# Recognition of a DUF4186 protein by a helical minibinder

The target was a DUF4186 domain-containing protein from Actinomycetes: MPDPAEIDDRIDRATARPFGRRFHLRGRERATAELRGQQTMRAHAAEIIAERLAPAEPRNDGRQTPYRNHPVFVAQHATATCCRNCLETWHGIAKGHRLDRGERAYVVEVIGRWIDRGLETSTAGRTRGAPPRAGREGGPEGGG

The starting minibinder had 66 residues: MVRFESEEDMLEIFIEFMEEHGEYDSDRKREFKRVFERKGAKAAREFFIEMYGEPALYLLEYLEDQ

The two are predicted to dock like this:
Amino acid sequence: MPDPAEIDDRIDRATARPFGRRFHLRGRERATAELRGQQTMRAHAAEIIAERLAPAEPRNDGRQTPYRNHPVFVAQHATATCCRNCLETWHGIAKGHRLDRGERAYVVEVIGRWIDRGLETSTAGRTRGAPPRAGREGGPEGGG
Amino acid sequence: MVRFESEEDMLEIFIEFMEEHGEYDSDRKREFKRVFERKGAKAAREFFIEMYGEPALYLLEYLEDQ
């Protein structure tokens, strides 16, 4: 695992690339990250990375990471952790092998730090200050 | 919220998408511009999706929703 300062530098470089600059933690994805919390976001990232990115030759690599519906997906595009080409170019992780435990932990931490940063900042158009628990919200109830 | 009715804005996204996926293609850039100029933004959007499939569709939907 690189030092925290090096991880932050790599995130800065990835998010400064033209494509990466278009991705921000906003809207529904921000709300999910706020509701679920930092530990849950990292746990979800670990599952997603182990399943979708870690294989030596992921299915549909470069085309499989969604853009919406989970903060981790947005983070992957922002931080260049969305495909094996991106990992090689921006994070120095070679293609052609299954990601080992250290490599997976690194990727998860990159994603988690980006989400943490997003939660610490205001975004354009975000409304401040609704209490995080306003009672039950009208959501669909899960059917058993 | 950025509207994608401008040729300049859509072309920039198209180029960035090509560069992100490891391959800039000047022929596709030229054809995108031609489609936009001849048939407008909606047709250029469809060309983008036709060239790159669902990833392009989902990217455009994400950006349009921001």

The site combined aromatic side chains (the target's Phe19, Phe23 and Tyr67) with several arginines. From the binder's first helix, Glu12 and Glu16 paired with target Arg22, and Glu20 with target Arg17. From its fourth, Tyr58, Leu59 and Tyr62 lay against the aromatics.

All structures and binding outcomes here come from computation, not experiment. Each mutant was built on and compared with the template, the best design up to that point. Changed residues are always the binder's.

## Mutant 1

With valine in place of Ile13, glutamine in place of Glu20 and phenylalanine in place of Tyr24, predicted binding improved. The binder shifted, and Val13 met target Pro18 and Phe19 instead of Arg22. Position 20 gave up its salt bridge, but neutral Gln20 reached the target's Cys83 and Cys86 and made a backbone hydrogen bond with its Asn85, which Phe24 also touched. The three changes shared the credit, and this became the template.

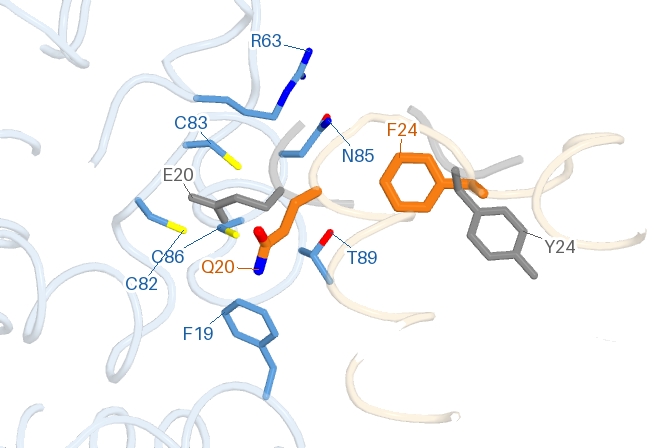
Gln20 and Phe24 near target Phe19, Cys83, Asn85 and Cys86, with old side chains gray, new ones orange and target residues blue. Here and below, any dashes link polar atoms that lie close in one sampled model; the text follows the consensus of the predictions, so the two can differ.

## Mutant 2

Methionine in place of Asp9, aspartate in place of Glu16 and arginine in place of Leu59 scored far below the template. No reliable complex emerged. Plausibly, removing the acid paired with target Arg21 and Arg22 was costly, as was putting a charge where leucine had met target Phe19 and Tyr67.

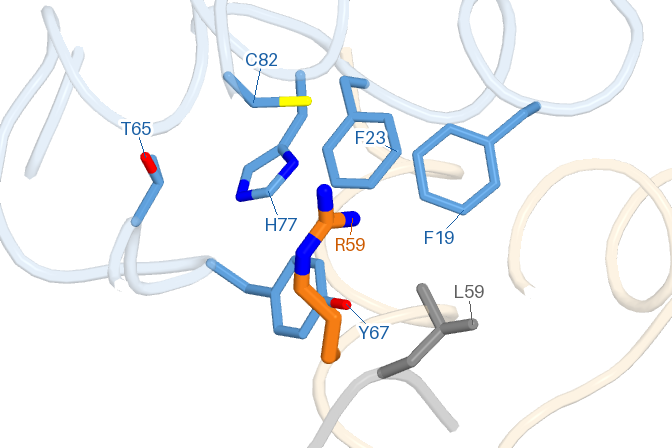
Arginine in place of Leu59, overlaid on the template's pose near target Phe19, Phe23 and Tyr67.

## Mutant 3

Lysine in place of Arg3, tyrosine in place of Gln20 and methionine in place of Leu59 sharply reduced predicted binding. Met59 kept leucine's partners, and Lys3 gained a backbone hydrogen bond with target Arg22. Tyr20, however, lay against target Cys86 and Trp90, without glutamine's links to Phe19, Cys83 and Asn85. The ring may have been too bulky.

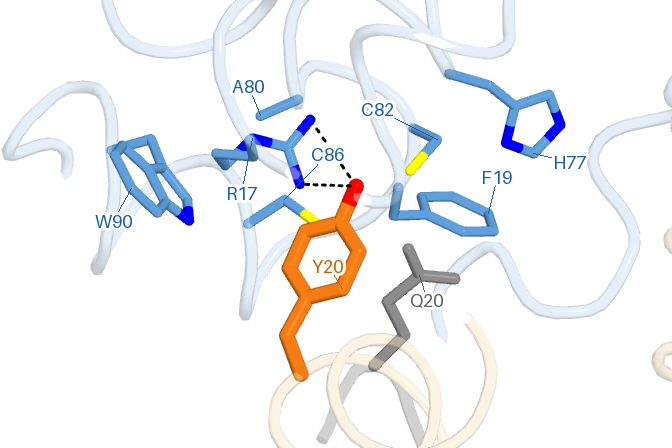
Tyrosine in place of Gln20, near target Phe19, Cys86 and Trp90.

## Mutant 4

Tyrosine in place of both Gln20 and Phe24 was computed to be strongly unfavorable. Tyr20 retained target Phe19 and Cys86 but again missed Cys83 and Asn85, while Tyr24 found no lasting partner. This strengthened the suspicion of a ring at position 20 without isolating it.

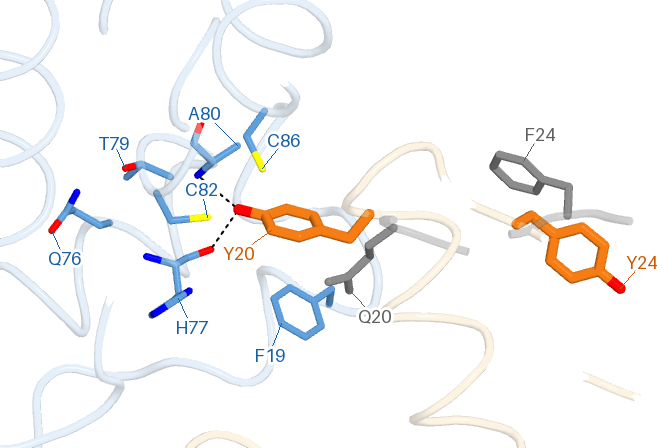
Tyr20 and Tyr24, with target Phe19, Cys82 and Cys86.

## Mutant 5

Given aspartate in place of Glu5, methionine in place of Phe17 and leucine in place of Phe24, the binder scored far below the template. The shorter Asp5 lost a salt bridge to target Arg21, Met17 only grazed target Phe19, and Leu24 let go of target Asn85. Any of these losses could have mattered.

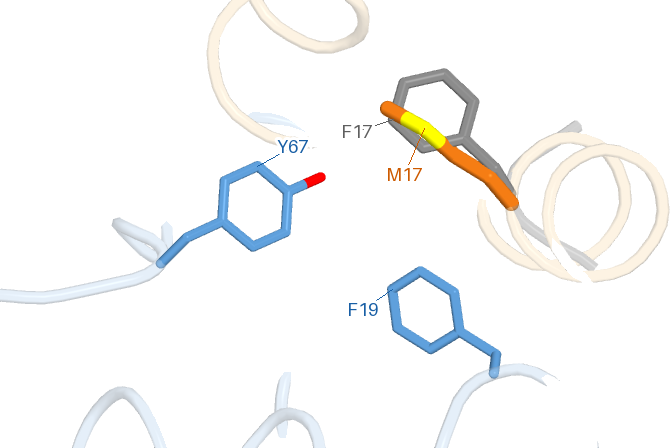
Methionine in place of Phe17, beside target Phe19 and Tyr67.

## Mutant 6

Predicted binding fell steeply with valine in place of Phe4, leucine in place of Val13 and tryptophan in place of His21. The model could not place the binder with confidence. Larger side chains may have crowded target Pro18 and Phe19 at position 13, or target Arg63 at position 21.

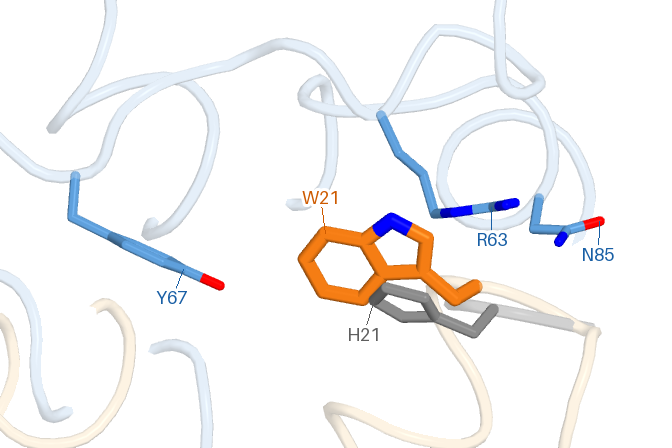
Tryptophan in place of His21, overlaid on the template's pose near target Arg63, Tyr67 and Asn85.

## Mutant 7

Aspartate in place of Glu16 and isoleucine in place of Pro55 left predicted binding essentially unchanged. The shorter acid preserved both the salt bridge to target Arg17 and the hydrogen bond to the backbone of target Phe19, so it was probably not the main liability in mutant 2. Ile55 added packing against target Arg63 and Tyr67, while Gln20 exchanged some partners. The template was retained.

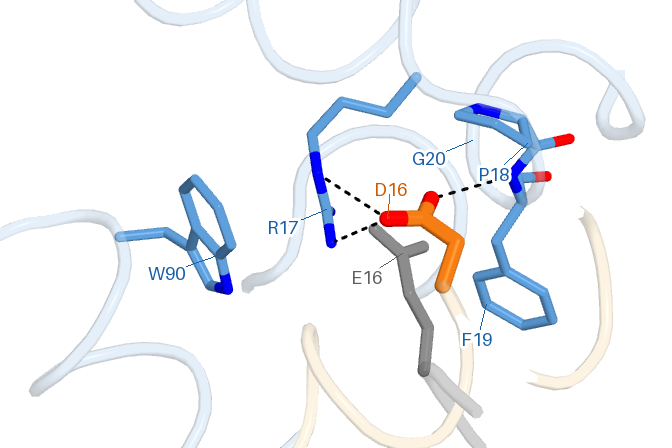
Aspartate in place of Glu16, beside target Arg17, Pro18 and Phe19.

## Mutant 8

A mutant with glutamine in place of Phe4, tyrosine in place of Asp9 and alanine in place of Leu63 scored below the template. Tyr9 hydrogen-bonded to target Arg22 but offered no countercharge, and Ala63 scarcely reached that arginine. The binder shifted, with Glu16 leaving target Arg17 for Arg22, which apparently did not compensate.

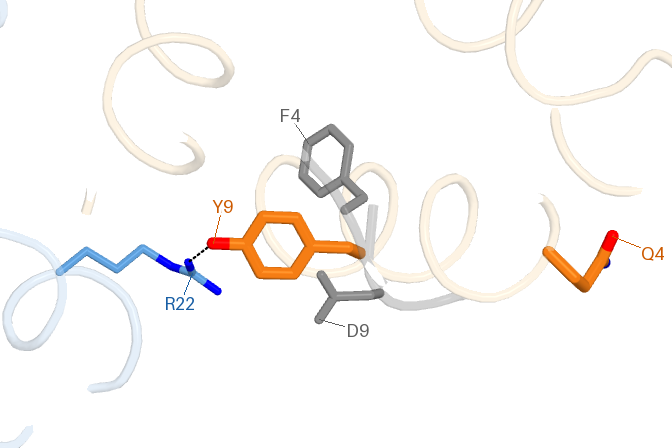
Tyr9 and Gln4, with target Arg22.

## Mutant 9

Proline in place of Glu16, serine in place of Phe24 and methionine in place of Gln66 greatly reduced predicted binding. No dependable pose was found. Proline removed the charge facing target Arg17 and may have distorted the first helix, while methionine could not reproduce glutamine's hydrogen bond to the backbone of target Arg22.

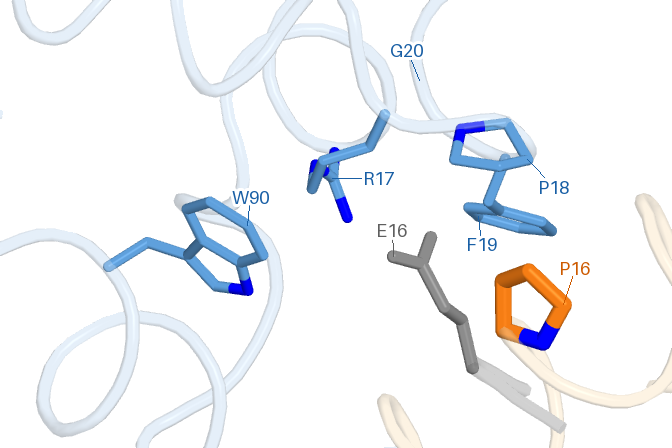
Proline in place of Glu16, near target Arg17, Pro18 and Phe19.

## Mutant 10

Tryptophan in place of Gln20, threonine in place of Phe24 and leucine in place of Pro55 were together computed to be highly unfavorable. The binder's placement was uncertain, so its contacts offered no explanation, though the result fitted a shortage of room for rings at position 20.

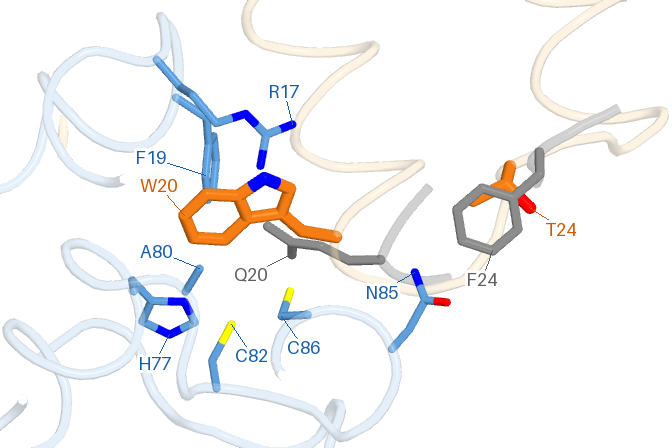
Trp20 and Thr24, with target Phe19, Asn85 and Cys86.

## Mutant 11

With glutamine in place of Asp9, leucine in place of Phe17 and glycine in place of Glu61, the design scored far below the template. It had no convincing bound position. Neutralizing the partner of target Arg21 and Arg22 was one possible cause, and glycine might also have loosened the fourth helix.

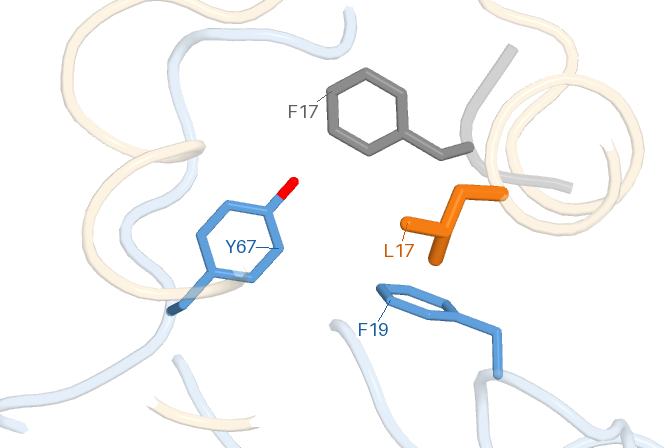
Leucine in place of Phe17, near target Phe19 and Tyr67.

## Mutant 12

Glutamate in place of Arg3, glutamine in place of His21 and serine in place of Glu61 improved predicted binding. Histidine had simply rested against target Arg63, whereas Gln21 also hydrogen-bonded to the backbone of target Gly62. Ser61 gained a backbone hydrogen bond with target Arg68. Glu3 made no stable contact but may have suited the site's positive charge. Although Phe17 lost touch with target Phe19, this became the template.

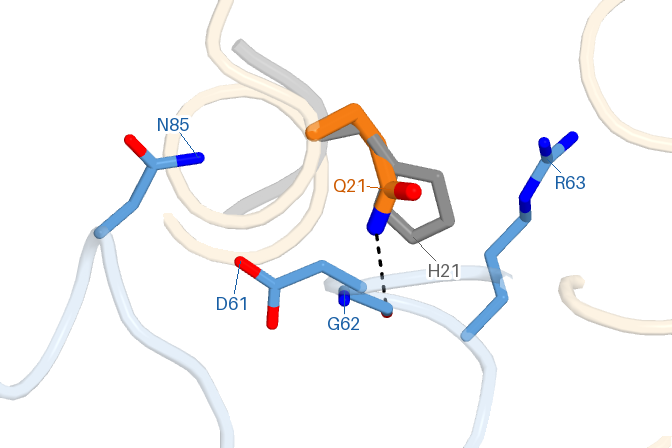
Glutamine in place of His21, beside target Gly62 and Arg63.

## Mutant 13

Serine in place of Asp9, methionine in place of Val13 and glutamate in place of Gln20 scored far below the new template. No trustworthy complex formed. The changes removed an acid facing target Arg22, enlarged the residue against target Pro18 and put a charge near the target's cysteines, each a plausible penalty.

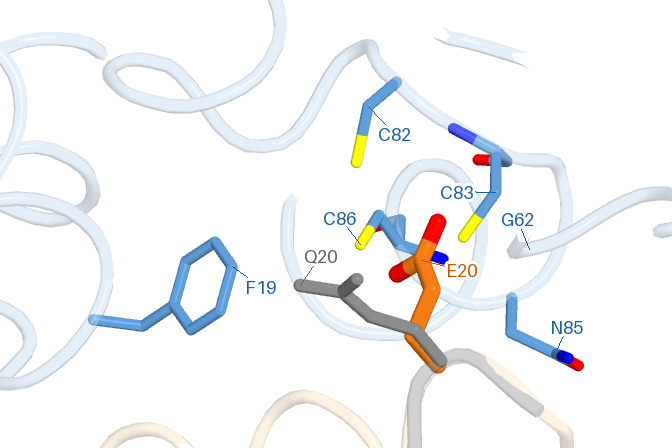
Glutamate in place of Gln20, overlaid on the template's pose near target Phe19, Cys83, Asn85 and Cys86.

## Mutant 14

Predicted binding was much reduced by methionine in place of Glu3, isoleucine in place of Glu19 and phenylalanine in place of Leu59. Phe59 added target Phe23 to leucine's partners, and Ile19 reached target Thr89, but Gln21 lost its packing on target Gly62. The contacts did not explain so large a decline, although removing two acids may have hurt.

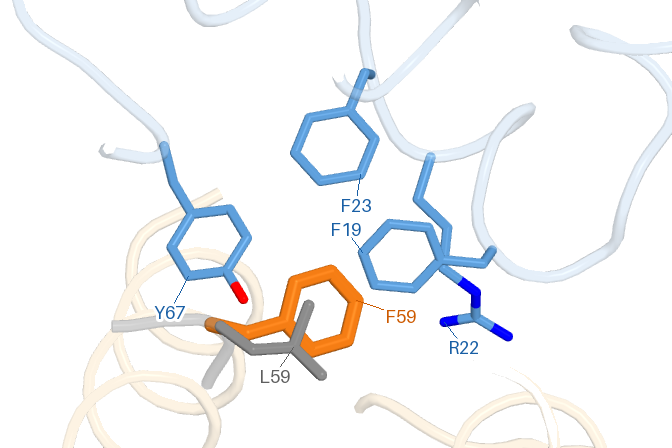
Phenylalanine in place of Leu59, among target Phe19, Phe23 and Tyr67.

## Mutant 15

Glutamate in place of Asp9 and glutamine in place of Tyr58 were computed to be favorable. Glu9 gave up target Arg21 but kept the salt bridge to Arg22, with which Glu3 now made a backbone hydrogen bond. Gln58 still lay against target Tyr67, suggesting that a ring was unnecessary there. Both changes entered the template.

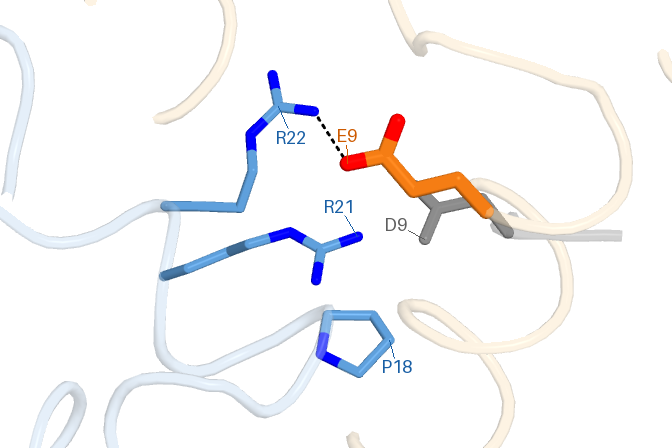
Glutamate in place of Asp9, near target Arg21 and Arg22.

## Mutant 16

With glutamate in place of Phe24, glycine in place of Asp25 and tyrosine in place of Arg45, the binder scored above the template. None of the new residues held a target contact, so the packing of Phe24 on target Asn85 was evidently dispensable. Tyr62 regained a hydrogen bond to the backbone of target His24 but lost its packing on Arg68. The gain had no clear explanation in the contacts. All three changes were kept.

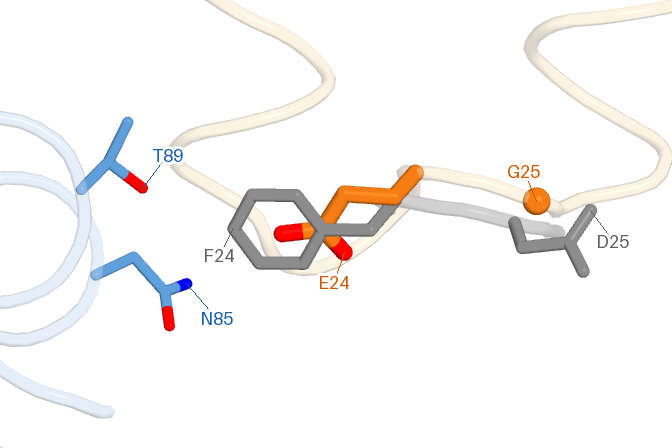
Glu24 and Gly25, with target Asn85 and Thr89.

## The resulting design

The best design combined mutants 1, 12, 15 and 16, and scored far above the start, with a confidently modelled interface: MVEFESEEEMLEVFIEFMEQQGEEGSDRKREFKRVFERKGAKAAYEFFIEMYGEPALQLLSYLEDQ

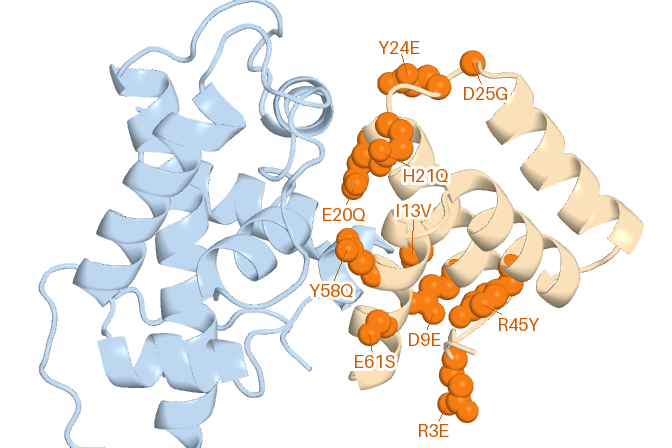
The final complex, with the target pale blue, the binder pale orange and side chains that differ from the start as orange spheres.

## What the target asks of a binder

The predictions favored acids facing the target's arginines: aspartate or glutamate at binder position 9 for Arg22 and at 16 for Arg17, with Asp65 for Arg68. They favored Val13 and Leu59 against target Phe19, and retained Tyr62 against target Phe23 and Tyr67. Neutral polar groups suited the rest: Gln20 by the target's cysteines and Asn85, Gln21 by its Arg63, and Ser61 by its Arg68.

They argued against neutralizing position 9, enlarging Val13, placing proline at 16, installing large rings at 20 or 21, and replacing Phe17 or Leu59. Because changes always came in groups, these remained inferences, best supported at positions 9 and 20.